Mutating a nanobody against a halobacterial UBC core domain

A glutamine on one of the target's helices lay cradled by the nanobody, its amide able both to donate and to accept hydrogen bonds. The target was a UBC core domain-containing protein from Halobacteria. All structures and outcomes described here came from computation, and none was measured in an experiment.

Target sequence: MDEELSKTKMQKQVGDLESSPLPNQYGWELEEDGLNLFVTLPCPKDGTAYELKVNFDNFPQQAPSYQFTEKWPNCPNINEDKGICIDGTRECYTAFNHDERREDWDPDRFNLTTTLQKIYHLMRK

Starting nanobody: EVQLQASGGGLVQAGGSLRLSCAASRSDFSMYVSGWYRQAPGKQRELVASITDEGSTKYPDSVKGRFAISRDNAENTVYLQMNSLKPEDTAVYYCNTIDYDYRLFWGQGTQVTVSS

This is the structural model for those sequences.
């Protein structure tokens, strides 16, 4: 995958997220560095800040990788040893490779906005 | 399929009020988080209000205390009450919403013009 194409597609994803009401409503802060997006997420329960790194290598051919950079929240499907395995994360498709992979990764359905909100929802527990 | 219909714009004198409405075209549609935005000619679009399905609201300082966002879940409609309007509020106003599948939908703009 052309790195420049991945960067262009990443920028579209970030722009769509910034156009949505979610970052302003929930206090998410975004910072781009190359093919990485760093998202500061205030924990919905207590306000503790967590930094999430989203990596767009070979996007959209592969899903982005989602990993917390330092501390990890204690919540379902979020595990430092195994990563964040939900629809739209690279970790889900590499760990659960099945015969029907087209159903697993769909860049038209699963995107930065949907995946990030799903992660944030898990943090509310 | 789902379309958001923004309405309620018009011409109003400074100090006046307007109420904007943003309604979904289908009754089986559910709004998760919605926002109102405005864009004046030559300027970037800016968020002026947002609201969650639980009723939590946010406003930038430029409109806080003058604008109020609300929602009617039974009518799948989000409202923006604009009070104490100023000529600087003149813009095209847009609504958007994210549903529970996190798909983003935009309404068409409605013009608000505030005269001196």
């Amino acid at each position: 995958m052309d790195e420049e194409l991945s960067k262009t597609k990443m920028q579209k994803q970030v722009g769509d997220l910034e156009s949505s009401p979610l970052p302003n409503q929930y206090g998410w802060e975004l910072e781009e560095d190359g093919l990485n997006l760093f998202v500061t997420l205030p924990c919905p329960k207590d306000g503790t800040a967590y930094e999430l790194k989203v990596n767009f290598d070979n996007f959209p051919q592969q899903a982005p990788s989602y990993q917390f950079t330092e501390k990890w929240p204690n919540c379902p499907n979020i595990n430092e040893d195994k990563g964040i395995c939900i629809d739209g994360t690279r970790e889900c498709y590499t760990a659960f490779n099945h015969d029907e992979r087209r159903e697993d990764w769909d860049p038209d359905r699963f995107n930065l906005t949907t995946t990030l909100q799903k992660i944030y929802h898990l943090m509310r527990k | 399929e789902v379309q958001l219909q923004a309405s309620g714009g018009g011409l109003v004198q400074a100090g006046g009020s307007l109420r904007l409405s943003c309604a979904a075209s289908r009754s089986d549609f559910s709004m998760y988080v919605s926002g109102w935005y405005r864009q004046a000619p030559g300027k970037q679009r800016e968020l002026v209000a947002s609201i969650t399905d639980e009723g939590s609201t946010k406003y930038p300082d430029s409109v806080k205390g003058r604008f109020a966002i609300s929602r009617d879940n039974a009518e799948n409609t989000v409202y923006l009450q604009m009070n104490s309007l100023k000529p600087e509020d003149t813009a095209v106003y847009y609504c958007n919403t994210i549903d529970y599948d996190y798909r983003l939908f935009w309404g068409q703009g409605t013009q608000v013009t505030v005269s001196s």

Residues were numbered sequentially along each chain, without an antibody numbering scheme. The glutamine was target Q25, which faced the nanobody's CDR2 together with its neighbour Y26. Nearby, target P21 and L22 offered a hydrophobic patch to binder V33 and I98, while another target helix presented T114, Q117 and R124. Each candidate was made from the current lead, initially the starting nanobody, and compared with it.

The first candidate was V33L/Y102F. In CDR1, V33 had rested against target P21, L22 and Q25, and in CDR3, Y102 against T114, Q117 and K118. The pair made a far poorer predicted binder, with no reliable pose. Either the longer leucine or the missing hydroxyl could have been responsible.

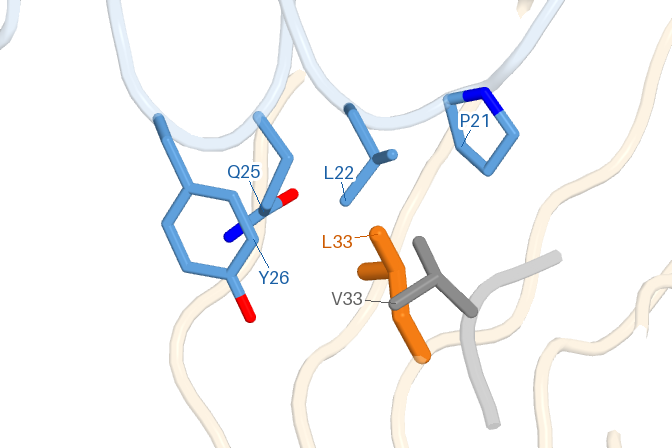
V33L beside target P21, L22, Q25 and Y26, with the old side chain gray, the new one orange and target residues blue. These views use one predicted model apiece and draw its polar contacts as dashes; the text goes by what most predictions agree on, which may be fewer bonds.

S56I/L104M replaced a CDR2 serine that hydrogen-bonded to target Q25 through both backbone and side chain, and a CDR3 leucine that touched target S20. The modelled interaction became much weaker, and the nanobody could not be placed with confidence. Isoleucine lacks serine's hydroxyl, but that loss was not separated from the effect of methionine.

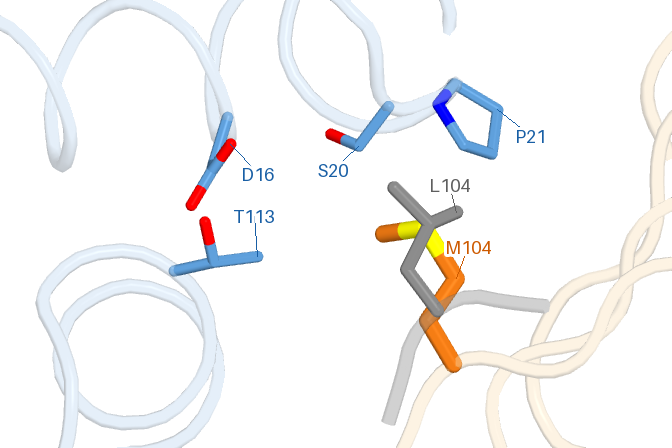
L104M with target D16, S20, P21 and T113.

Y32W exchanged the CDR1 tyrosine that hydrogen-bonded to target Y26 and Q117 and also lay against Q117. This candidate was predicted to bind far more weakly. No dependable structure emerged, although an indole probably could not reproduce the bonds of the tyrosine hydroxyl.

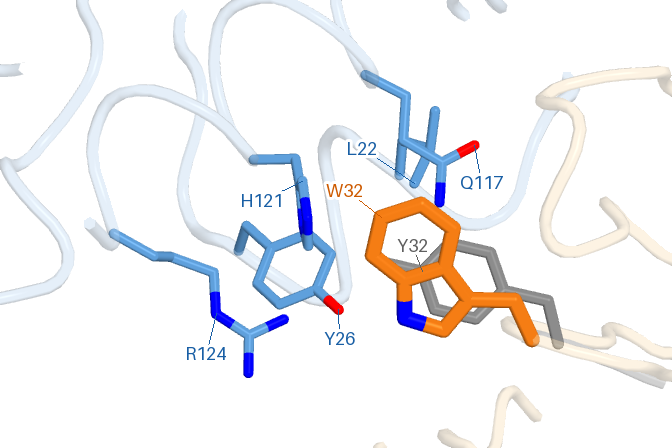
Y32W near target Y26, Q117, H121 and R124.

Y32Q put a flexible amide in place of the same ring beside target Y26 and Q117. It was predicted to weaken binding greatly and left the pose uncertain. An ability to form hydrogen bonds was apparently not enough in these surroundings.

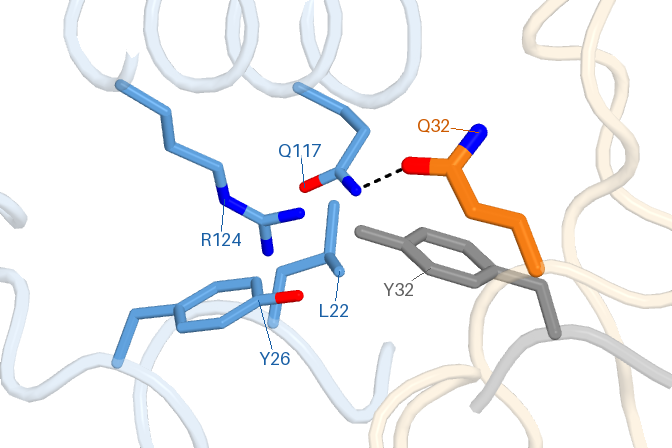
Y32Q among target L22, Y26, Q117 and R124.

Y100W enlarged a CDR3 residue that had no consistent contact with the target. The candidate was predicted to bind worse and had no trustworthy pose. The contacts did not explain this result.

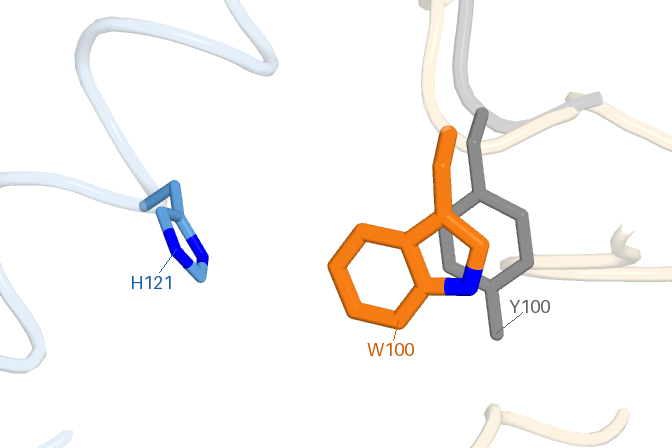
Y100W shown with target H121.

L104V shortened the leucine that lay on target S20. The modelled interaction weakened sharply, and the binding geometry was unresolved. Valine, which branches closer to the backbone, may have lacked the necessary reach.

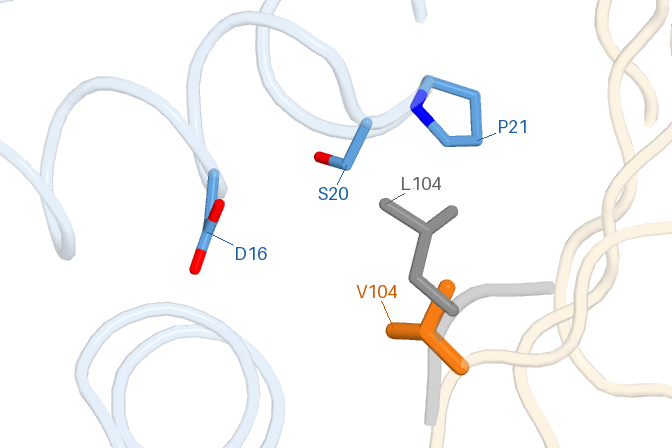
L104V beside target D16, S20 and P21.

Y32S/S50R changed the tyrosine bonded to target Y26 and Q117, along with a CDR2 serine bonded to target Q25. The result was a much poorer predicted binder without a settled pose. Arginine might have crowded Q25, or the loss of the tyrosine might have sufficed. The starting nanobody remained the current lead.

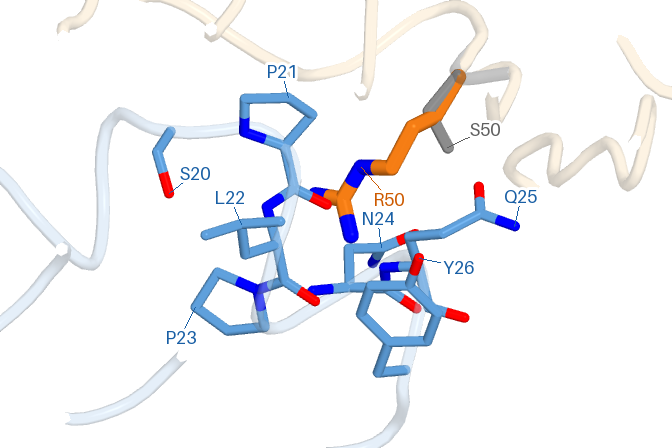
S50R laid onto the earlier design's pose, near target P21, N24, Q25 and Y26.

Y32Q/Y102A removed two tyrosines, the first bonded to target Y26 and Q117 and the second resting on T114, Q117 and K118. This candidate was predicted to bind more tightly and became the current lead. Q32 kept the hydrogen bonds to Y26 and Q117, A102 settled against target T113 and T114, and the backbones of binder A102 and D99 both bonded to Q117. Binder Y37 lost its bond to the target S19 backbone, and the S56 side chain lost its bond to Q25.

Since Y32Q alone had fared badly, the alanine made the difference in that background, perhaps by letting the CDR3 backbone approach Q117. Whether Y102A would have helped alone was not tested.

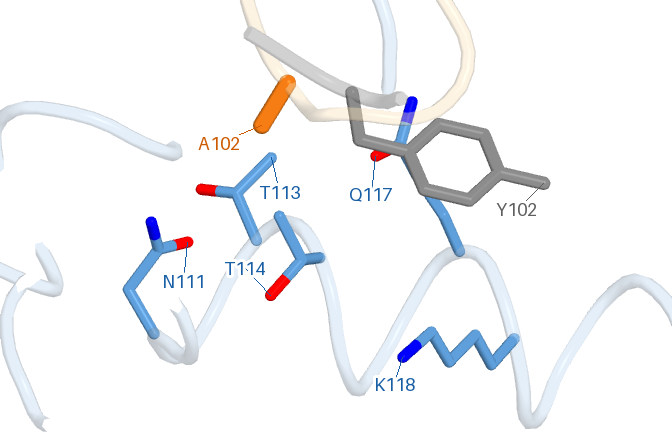
Y102A facing target T113, T114, Q117 and K118.

Q32S/D53Q shortened the glutamine bonded to target Y26 and Q117 and neutralized a CDR2 aspartate that formed a salt bridge with target R124 in the current lead. Together they were predicted to weaken binding. S32 reached only Q117, and Q53 made no lasting contact. The binder's A102 backbone also released Q117, although its D101 backbone gained a bond to target T114. Lost reach and lost charge were both plausible causes.

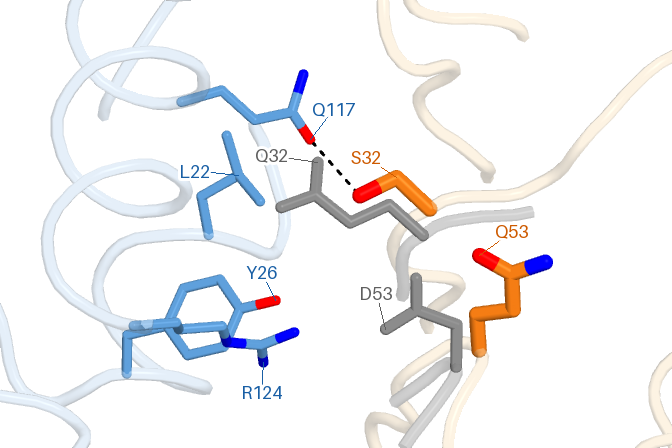
Q32S/D53Q with target L22, Y26, Q117 and R124.

V33F/Y100D altered the valine nestled among target P21, L22, Q25 and Y26, and a tyrosine that now hydrogen-bonded to target R124. The candidate was predicted to bind far worse, and its placement was unreliable. As with V33L, a larger residue may have overfilled the space, but each had come with a second mutation.

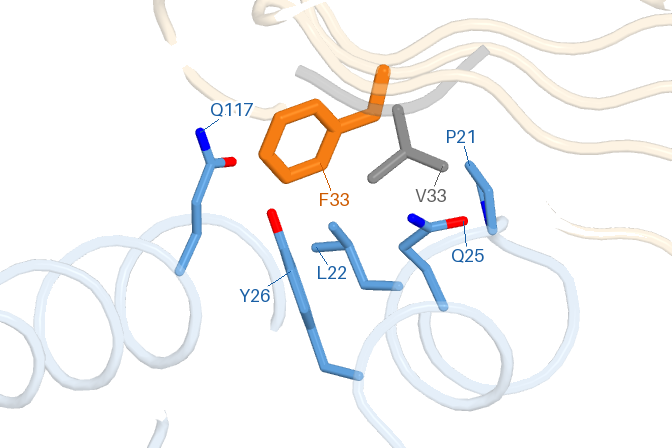
V33F among target P21, L22, Q25 and Y26.

In T52F/D101N, the CDR2 threonine had lain against target Q25 and Y26, while the CDR3 aspartate only grazed T114 and Q117. The modelled interaction got weaker. N101 remained peripheral, but F52 met target Y26, Y120 and R124 in a shifted pose. Framework residues Y37 and L47 took up contact with target Q25 as binder S50 and K58 lost it, and V33 left target P21. The ring may have displaced the nanobody from a better fit, though its effect was not isolated.

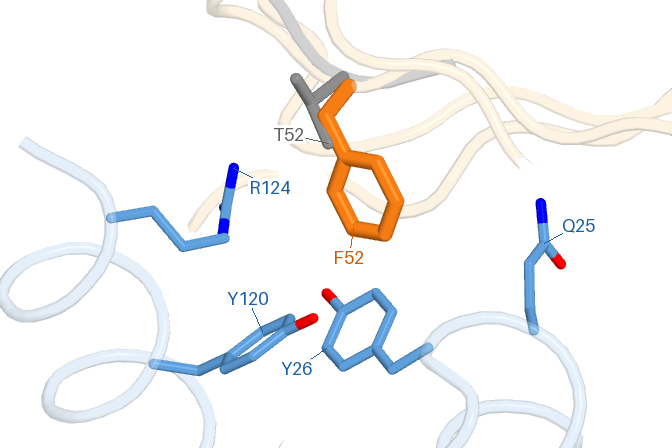
T52F with target Q25, Y26, Y120 and R124, the old binder laid onto the new pose.

S50T added a methyl group to the serine that hydrogen-bonded to target Q25. It gave a better predicted binder and was carried forward. T50 retained the bond while also pressing against target P21 and Q25, and the binder's S56 side chain regained its bond to Q25. Threonine probably filled a small gap without sacrificing the hydroxyl.

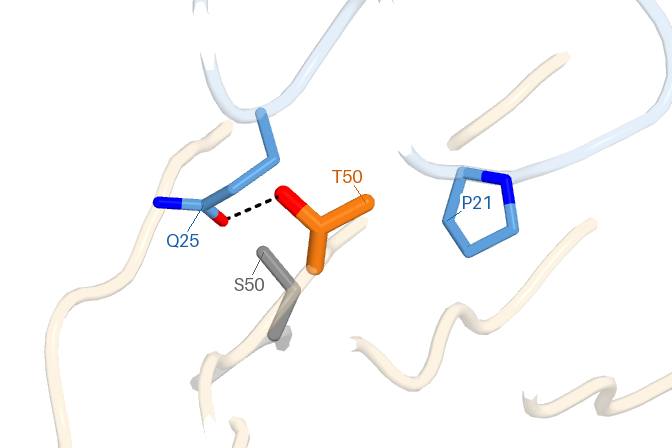
S50T beside target P21 and Q25.

T57Y/L104W introduced aromatic rings at a CDR2 threonine that brushed target Q25 and at the leucine now touching target S19 and S20. Predicted binding was much weaker, with no convincing pose. Tryptophan may have been too bulky where valine had seemed too short, but the tyrosine could also have contributed.

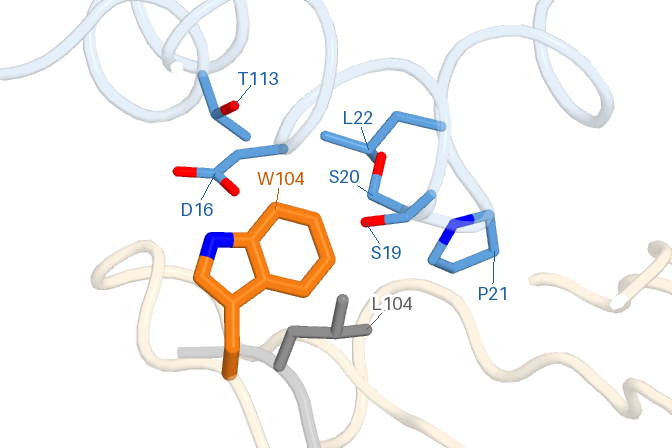
L104W near target D16, S19, S20 and P21.

T52D placed a carboxylate where threonine lay against target Q25 and Y26. The modelled interaction grew stronger, and this candidate became the current lead. D52 preserved that packing and added a hydrogen bond to Q25. Binder S56 now bonded to Q25 through its backbone instead of its side chain, and the salt bridge from D53 to target R124, seen in an earlier lead, reappeared. A compact polar group seemed to suit this position better than a large ring.

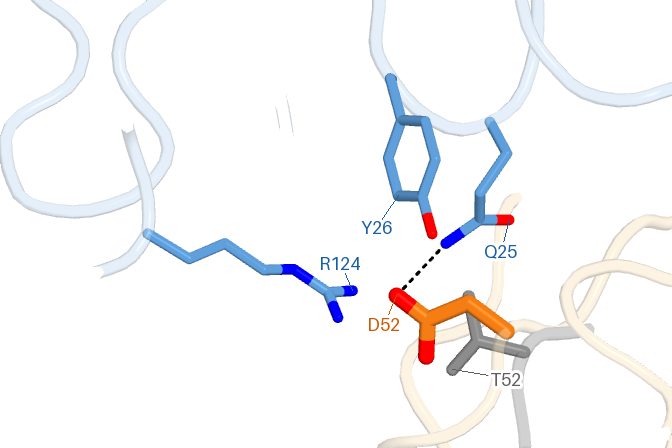
T52D with target Q25, Y26 and R124.

I98A trimmed the CDR3 isoleucine that covered target P21 and L22. This single mutation was predicted to weaken binding greatly. A98 still touched P21 but no longer reached L22, and new packing of binder Q32 against target Q117 did not compensate. The hydrophobic patch probably needed the larger side chain to bury it.

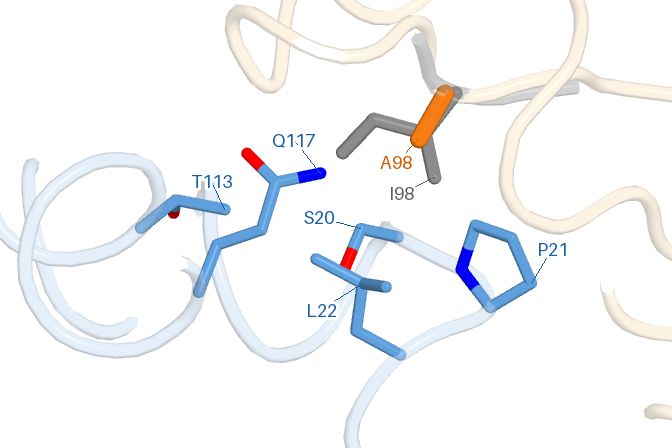
I98A facing target S20, P21, L22, T113 and Q117.

D99G/A102P changed two CDR3 residues whose backbones bonded to target Q117, with A102 also touching T113 and T114. The candidate was a far poorer predicted binder. G99 kept its backbone bond, whereas P102 lost its own and retained only the T114 contact. Proline's lack of an amide hydrogen could explain the lost bond, and glycine may also have loosened the loop.

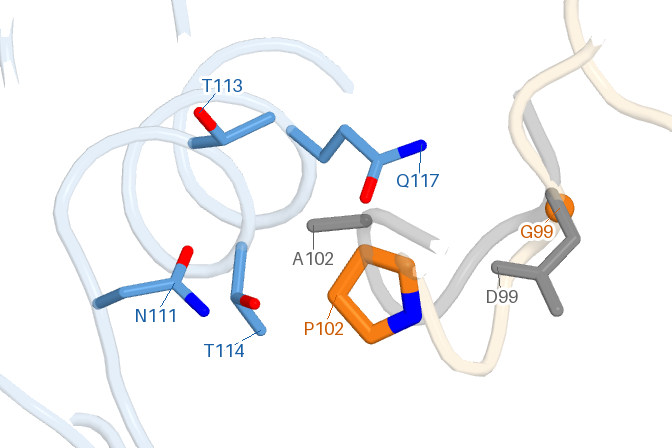
D99G/A102P beside target N111, T113, T114 and Q117.

The best design overall carried Y32Q/S50T/T52D/Y102A and was predicted to bind far better than the starting nanobody, with a confidently modelled interface.

Final nanobody: EVQLQASGGGLVQAGGSLRLSCAASRSDFSMQVSGWYRQAPGKQRELVATIDDEGSTKYPDSVKGRFAISRDNAENTVYLQMNSLKPEDTAVYYCNTIDYDARLFWGQGTQVTVSS

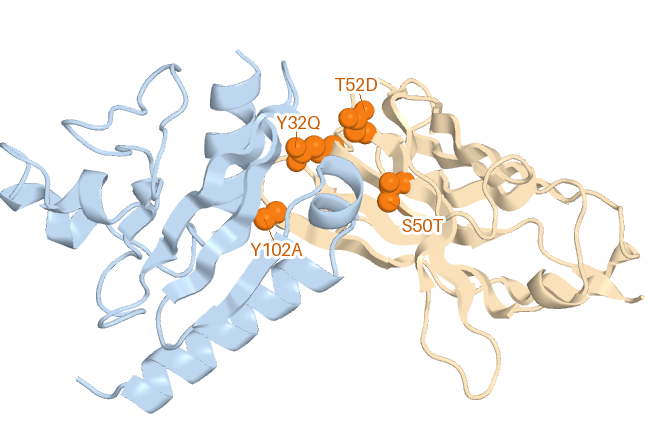
The whole final complex, with the target pale blue, the binder pale orange and the side chains of Y32Q/S50T/T52D/Y102A as orange spheres.

For this target, the predictions favored compact polar residues around Q25: threonine at binder position 50 and aspartate at 52, supported by the S56 backbone and K58, with D53 pairing with target R124. Over target P21 and L22 they favored the aliphatic side chains of V33 and I98, while binder N96 and L104 held the edge at target S19 and S20. Target Q117 was best served by hydrogen bonds from Q32 and the CDR3 backbone, with glutamine at 32 favored only alongside alanine at 102.

The predictions argued against shortening binder I98 or L104 and against tryptophan at 32 or 100. With less certainty, because the mutations came in pairs, they also disfavored large residues at 33, 50, 52 and 104, loss of the charge at 53, and proline at 102.